Client: A tyrosine flanked by aspartates marks this site on a Cyanovirin-N domain-containing protein from Aspergillus. What does a nanobody need to bind there?

The target sequence is: MSDSVGHRIKDDRLEGKSTLHYKGLKNDKTWTADQTLNLDKYFGDSDGYFVTPSHGYAEKAKDAEEIREYVDEKRPDEPKLRAHLLRNNGEYRYQGVVLDDYFDVDDDGKLQYL

The starting nanobody is: QVQLQESGGGLVQAGGSLRLSCAASGTVSRIKRMGWYRQAPGKEREFVATILEPGSANYADSVKGRFTISRDNAKNTVYLQMNSLKPEDTAVYYCAVLVRGGRLHEYWGQGTQVTVSS

Predicted structure:
Amino acid sequence: MSDSVGHRIKDDRLEGKSTLHYKGLKNDKTWTADQTLNLDKYFGDSDGYFVTPSHGYAEKAKDAEEIREYVDEKRPDEPKLRAHLLRNNGEYRYQGVVLDDYFDVDDDGKLQYL
Amino acid sequence: QVQLQESGGGLVQAGGSLRLSCAASGTVSRIKRMGWYRQAPGKEREFVATILEPGSANYADSVKGRFTISRDNAKNTVYLQMNSLKPEDTAVYYCAVLVRGGRLHEYWGQGTQVTVSS
Repeated sequence: MSDSVGHRIKDDRLEGKSTLHYKGLKNDKTWTADQTLNLDKYFGDSDGYFVTPSHGYAEKAKDAEEIREYVDEKRPDEPKLRAHLLRNNGEYRYQGVVLDDYFDVDDDGKLQYL
Repeated sequence: QVQLQESGGGLVQAGGSLRLSCAASGTVSRIKRMGWYRQAPGKEREFVATILEPGSANYADSVKGRFTISRDNAKNTVYLQMNSLKPEDTAVYYCAVLVRGGRLHEYWGQGTQVTVSS
């Protein structure tokens, strides 16, 4: 049984460019009500790459989405932030970050930046 | 169930360099974060640097540009390269790891002394 973010949140979706909606699995195995996490507080854009710890990627992003992707055998269905990020030369770079690499779900079912 | 062994501390003159290492052993599952903290005599333990699985690092303002944290995930080992050392860097340096199993659990090493002389 995986302990990754992908297994410990559900109904995850992105509103706008940076507001992640989700329900979290609490330590008592019940789910929270809908919660939000502002991803713009944790990632920035440096020449079209996500950078962290940082902030402010949303104003430089287009087509931002949250999608579930395979990462590895223990993380087969993980939430990933994807966006086209503005480069210094004015072009866009398609990039992504796996939320499980940067967050964990605490005992109250809340995503916490590591 | 997880043991941490720091090494690489010692006495060095101001402006010098040291490299600290910390290896995690035992029943080690996924290490989400590895880090270094320090405690000078009479002061509270303070954050120095952390590094996450993909290599993202965070530093205390007092060490930015002088210290570099890195990790070798295959060896469950974290390193701290300390350059341009100052007397105020004198402290016991502790390794800590945040391990995700069924629960998230933090383990601490016993510490290694770093002394920077003028």

Consultant: All structures and outcomes here are computed predictions, and none comes from an assay. Numbering is sequential along each chain, with no antibody scheme, which makes that target tyrosine Y102. Mutations always go into the best binder so far, called the template.

Client: Binder K32 forms salt bridges with target D100 and D104, and binder R100 also pairs with D104. Binder R33 grazes target L114, while N58 rests on target P53. Do K32R, R33E, N58T and R100H together sacrifice binding strength?

Consultant: Yes, predicted strength falls sharply, and no reliable pose emerges. Losing positive charge beside an acidic surface may be the cause, but the four effects can't be separated.

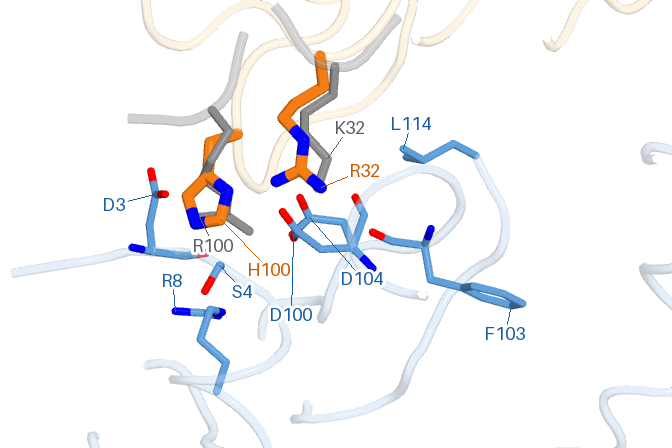
K32R and R100H are overlaid on the template's pose near target D100 and D104, with old side chains gray, new ones orange and target residues blue. Only one of the repeated predictions is pictured each time, with dashes for its possible hydrogen bonds; the discussion ignores those that don't recur across predictions.

Client: Binder K32 also hydrogen-bonds to the backbone of target D100 and F103. In CDR2, S56 bonds to the backbone of target T52, while A57 brushes target P53 beside N58. Do K32V, S56K, A57D and N58S leave binding intact?

Consultant: No, they severely impair predicted binding, leaving the binder's placement uncertain. Valine can't form lysine's salt bridges, though the CDR2 changes may matter too.

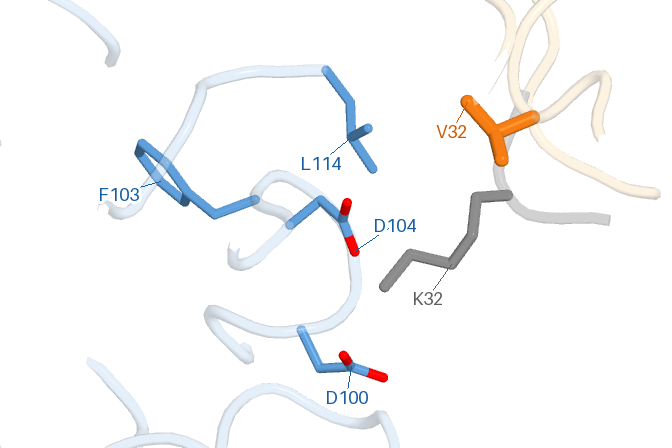
K32V is shown with target D100, F103, D104 and L114.

Client: Binder P54 lies against target D101 and Y102, near the bond from S56 to target T52. With P54G and S56T, would the complex be more or less stable?

Consultant: Far less stable in the prediction, with no dependable pose. Glycine may loosen the loop and remove packing, or threonine's extra methyl may crowd it.

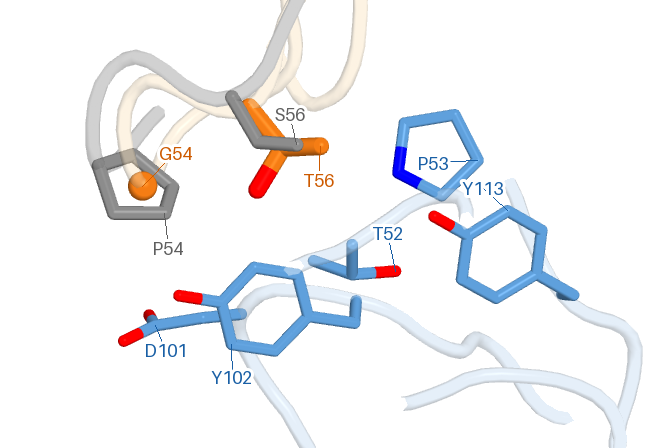
P54G and S56T are overlaid on the template's pose near target T52, D101 and Y102.

Client: Do S56D and L104S sacrifice strength? They replace that same serine and the CDR3 leucine resting against target D104.

Consultant: Yes, a large loss is predicted. There is no trustworthy structure to inspect, and either mutation could be responsible.

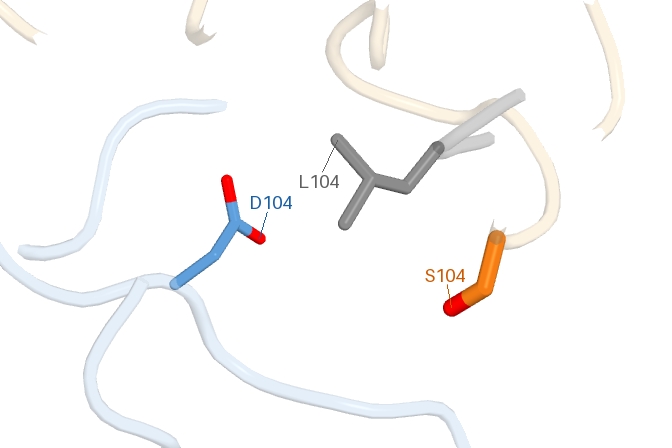
L104S is overlaid on the template's pose beside target D104.

Client: Does L104R alone, swapping that leucine for a positive charge beside target D104, leave binding intact?

Consultant: No, modelled binding is badly impaired and the pose is unresolved. The leucine's packing or its influence on loop shape probably matters more than a possible salt bridge.

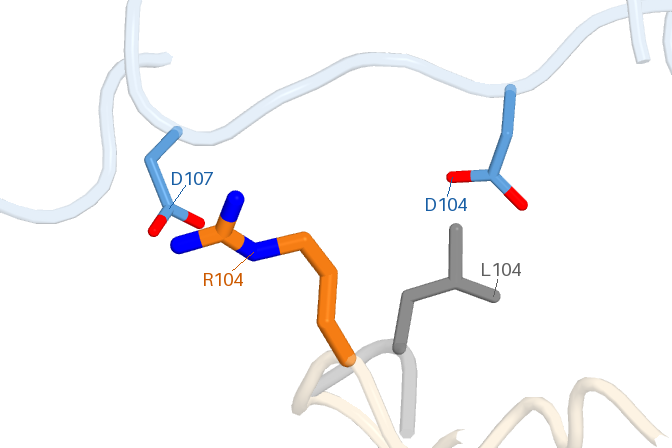
L104R is overlaid on the template's pose near target D104 and D107.

Client: Binder R30 pairs with target D100, as K32 does, while P54 and N58 touch target Y102 and P53, respectively. Would R30E, K32V, P54H and N58W make the complex more or less stable?

Consultant: Much less stable, as computed, with no clear arrangement. Removing both positive partners of target D100 is a plausible cause, although the bulkier CDR2 residues could contribute.

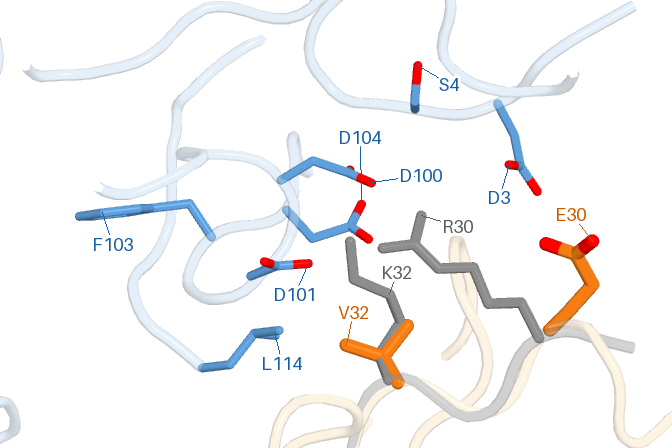
R30E and K32V are overlaid on the template's pose near target D100, D101 and D104.

Client: Binder R30 also sits near a like charge, target R75. Does R30Y by itself sacrifice strength?

Consultant: Yes, predicted strength drops steeply, and the binder has no settled position. The salt bridge to target D100 seems to outweigh any repulsion from R75.

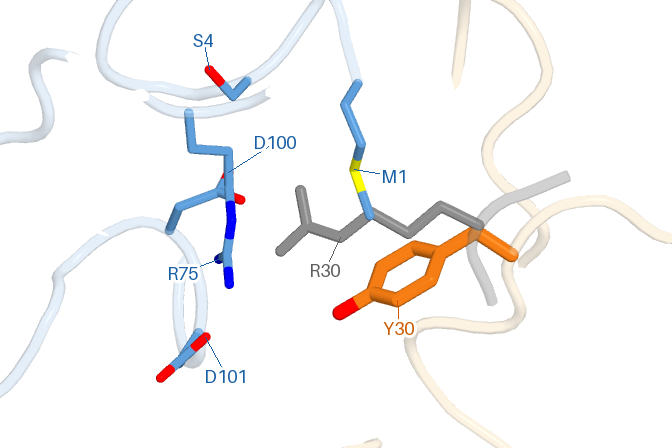
R30Y is shown with target R75, D100 and D101.

Client: Binder R33 makes only glancing contact with target L114. Does R33I leave binding intact?

Consultant: No, binding is predicted to be far weaker, with no reliable pose. That small contact doesn't explain it. Perhaps the arginine supports the loop or supplies longer-range attraction to the acidic site.

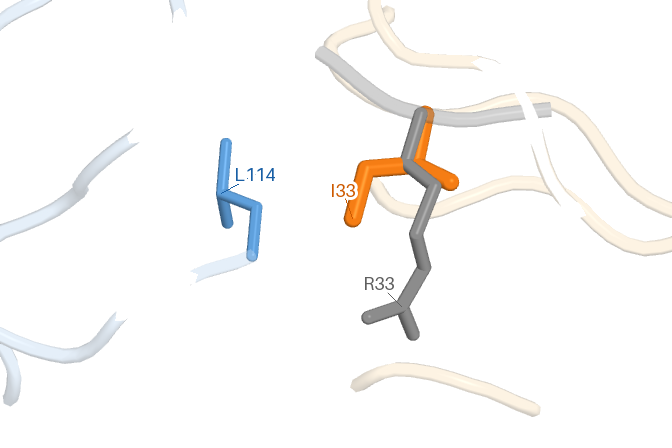
R33I is overlaid on the template's pose beside target L114.

Client: G102, in the binder's CDR3, has no consistent target contact. If G102D went in, would the complex be more or less stable?

Consultant: Far more stable by prediction, so this mutant becomes the template. The backbone of binder D102 hydrogen-bonds to target R8. Binder R100 now also lies against that arginine, and binder R103 bonds to target N27. Replacing a flexible glycine may steady the loop and so help its neighbours engage.

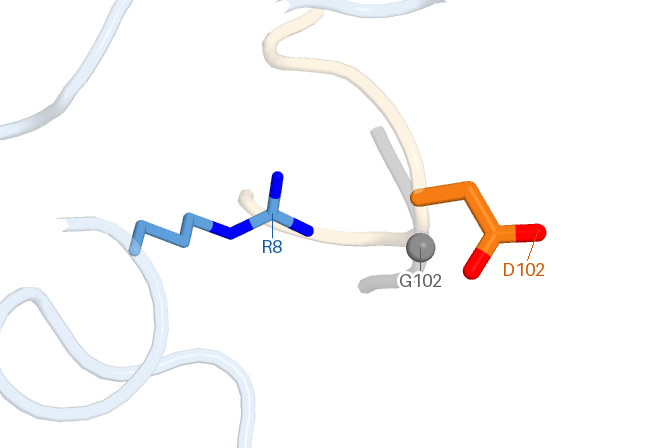
G102D is shown with target R8.

Client: Back in CDR2, P54 touches target D101 and Y102, and S56 bonds to target T52. Do P54V and S56D sacrifice strength?

Consultant: No, predicted strength improves, and both join the template. Valine keeps proline's packing partners, while binder D56 lies against target Y102 and hydrogen-bonds to it. Binder L52 loses contact with target L114, and binder E53 no longer sits close to the like charge of target D101. Better engagement of the tyrosine may explain the gain, though neither mutation is isolated. S56D also appeared in the losing mutant with L104S, so its context matters.

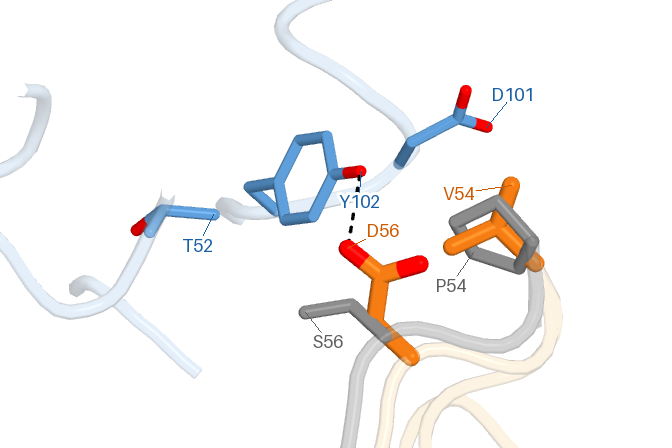
P54V and S56D are shown with target T52, D101 and Y102.

Client: Binder K32 bridges the target's aspartates, L52 touches target Y102, N58 touches target P53, and D102 bonds to target R8. Do K32L, L52I, N58D and D102E leave binding intact?

Consultant: No, expected binding suffers greatly, and no convincing pose remains. Leucine offers neither lysine's charge nor its side-chain hydrogen bonds, making it a likely contributor.

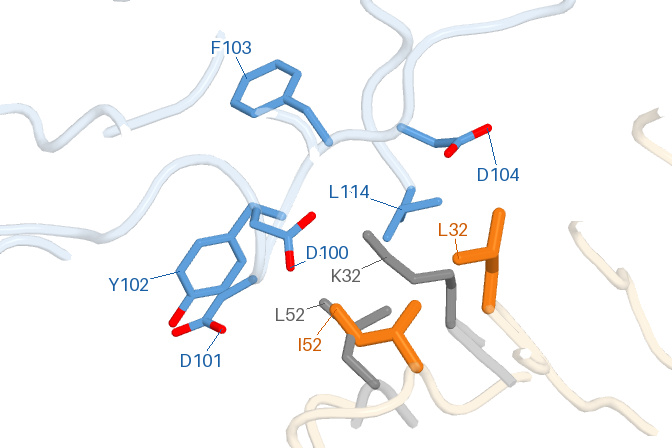
K32L and L52I are shown with target D100, Y102, D104 and L114.

Client: With K32S alone replacing that lysine between target D100 and D104, would the complex be more or less stable?

Consultant: Much less stable in the model, and without a defined pose. This isolates the position: serine is presumably too short, and lacks the charge, to link the two aspartates.

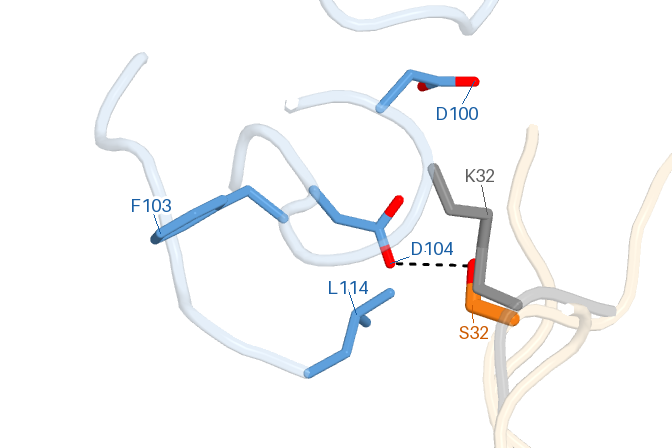
K32S is shown with target D100, F103, D104 and L114.

Client: In the template, binder R103 rests on target N27 and forms a salt bridge with target D107. Does R103S sacrifice strength?

Consultant: No, predicted strength is about the same, and the template stays as it is. Serine hydrogen-bonds to target N27, and binder L52 regains target L114. Those contacts may compensate, or the lost bridge may contribute little.

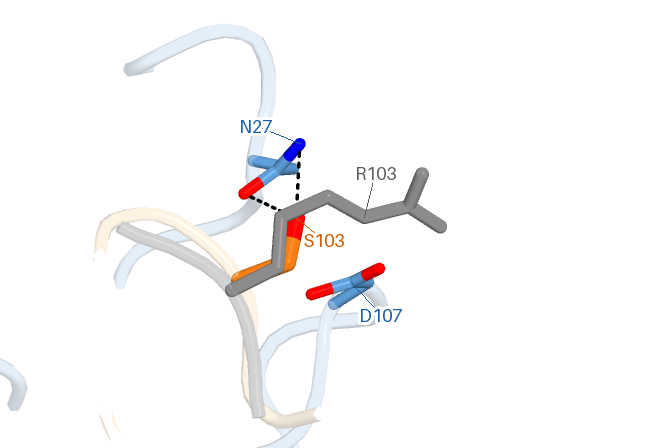
R103S is shown with target N27 and D107.

Client: In CDR1, V28 and S29 have no lasting target contacts, while K32 holds target D100 and D104. In CDR3, G101 skims target R8. Do V28I, S29R, K32R and G101S leave binding intact?

Consultant: Yes, and they improve predicted binding, so all four enter the template. Binder R29 forms a salt bridge with target D3, despite lying near target R8, and binder R32 keeps lysine's bridges and backbone bonds. Binder I28 stays out of steady contact, and S101 only brushes the target. Binder L52 recovers target L114, while binder D102 loses its bond to target R8. The added salt bridge is a plausible source of the gain, but no mutant isolates it.

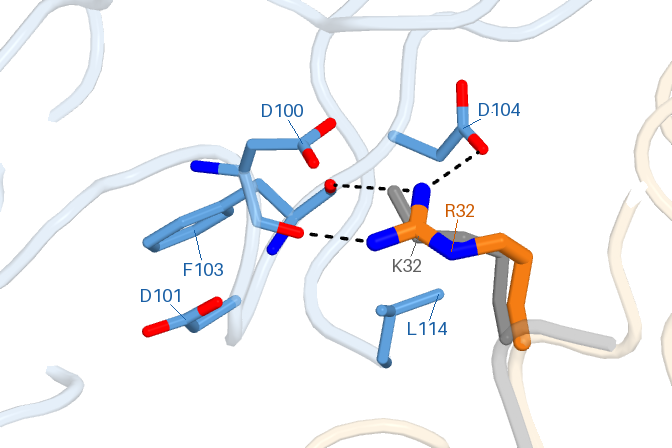
K32R is shown with target D100, F103, D104 and L114.

Client: Binder R30 and R32 both pair with target D100, D56 bonds to target Y102, and N58 meets target P53. Would R30G, R32F, D56E and N58G make the complex more or less stable?

Consultant: Far less stable, the prediction says, with no credible placement. Losing both arginines probably hurts, in keeping with R30Y and K32S, though the CDR2 mutations may add to it.

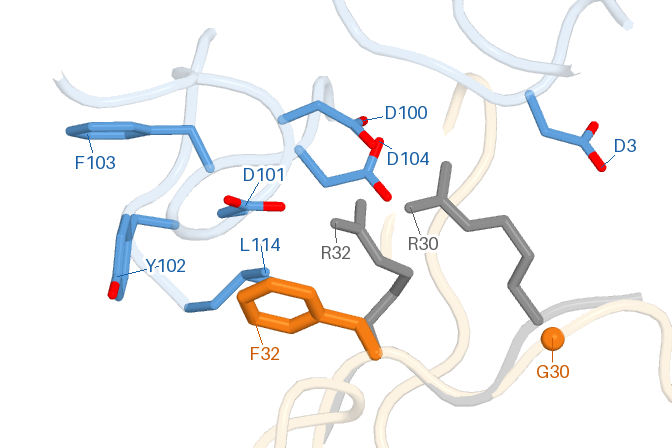
R30G and R32F are overlaid on the template's pose near target D3, D100 and D104.

Client: Binder R100 lies against target D3 and R8, pairs with target D104 and bonds to the backbone of target V105. Does R100S sacrifice strength?

Consultant: Yes, predicted strength declines, so the template keeps its arginine. Serine hydrogen-bonds to target S2 and D104, but the salt bridge is gone, and binder R29 loses its own with target D3. The new bonds apparently can't make up for those charge pairs.

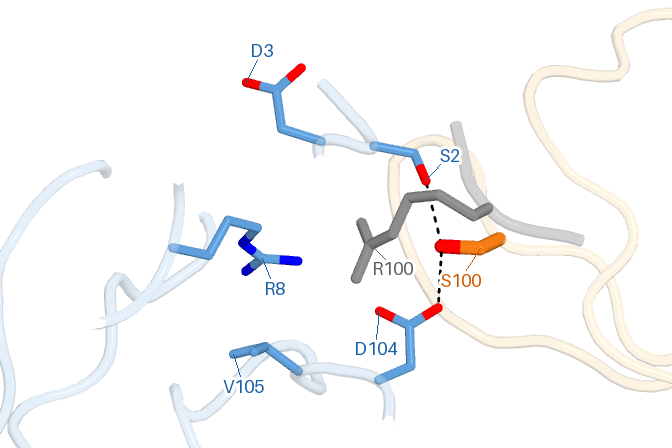
R100S is shown with target S2, D3, R8, D104 and V105.

Client: Which design comes out best overall?

Consultant: The one carrying V28I, S29R, K32R, P54V, S56D, G101S and G102D. It is predicted to bind far better than the start, with a confidently modelled interface.

Its sequence is: QVQLQESGGGLVQAGGSLRLSCAASGTIRRIRRMGWYRQAPGKEREFVATILEVGDANYADSVKGRFTISRDNAKNTVYLQMNSLKPEDTAVYYCAVLVRSDRLHEYWGQGTQVTVSS

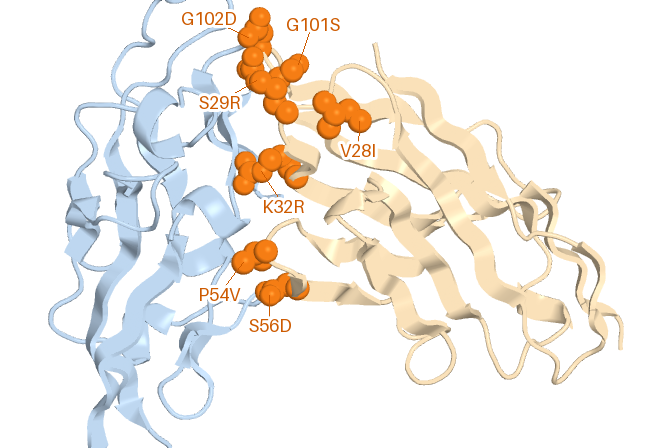
The final complex shows the target in pale blue and the binder in pale orange, with side chains that differ from the start as orange spheres.

Client: So what does this target want from a binder?

Consultant: The predictions favor long, positive side chains facing target D100 and D104: arginine at binder positions 30 and 100, and lysine or arginine at 32. Arginine at 29 can extend that network to target D3, whereas the one at 103 appears replaceable.

Around target Y102, they favor compact nonpolar packing from binder L52 and V54, with a hydrogen bond from D56, although the separate contributions are unknown. In CDR3, they prefer aspartate to glycine at 102, possibly for loop shape.

They argue against uncharged replacements at binder positions 30, 32 and 100, against trading L104 for arginine merely because an aspartate is near, and against treating R33 as dispensable because it makes so little contact.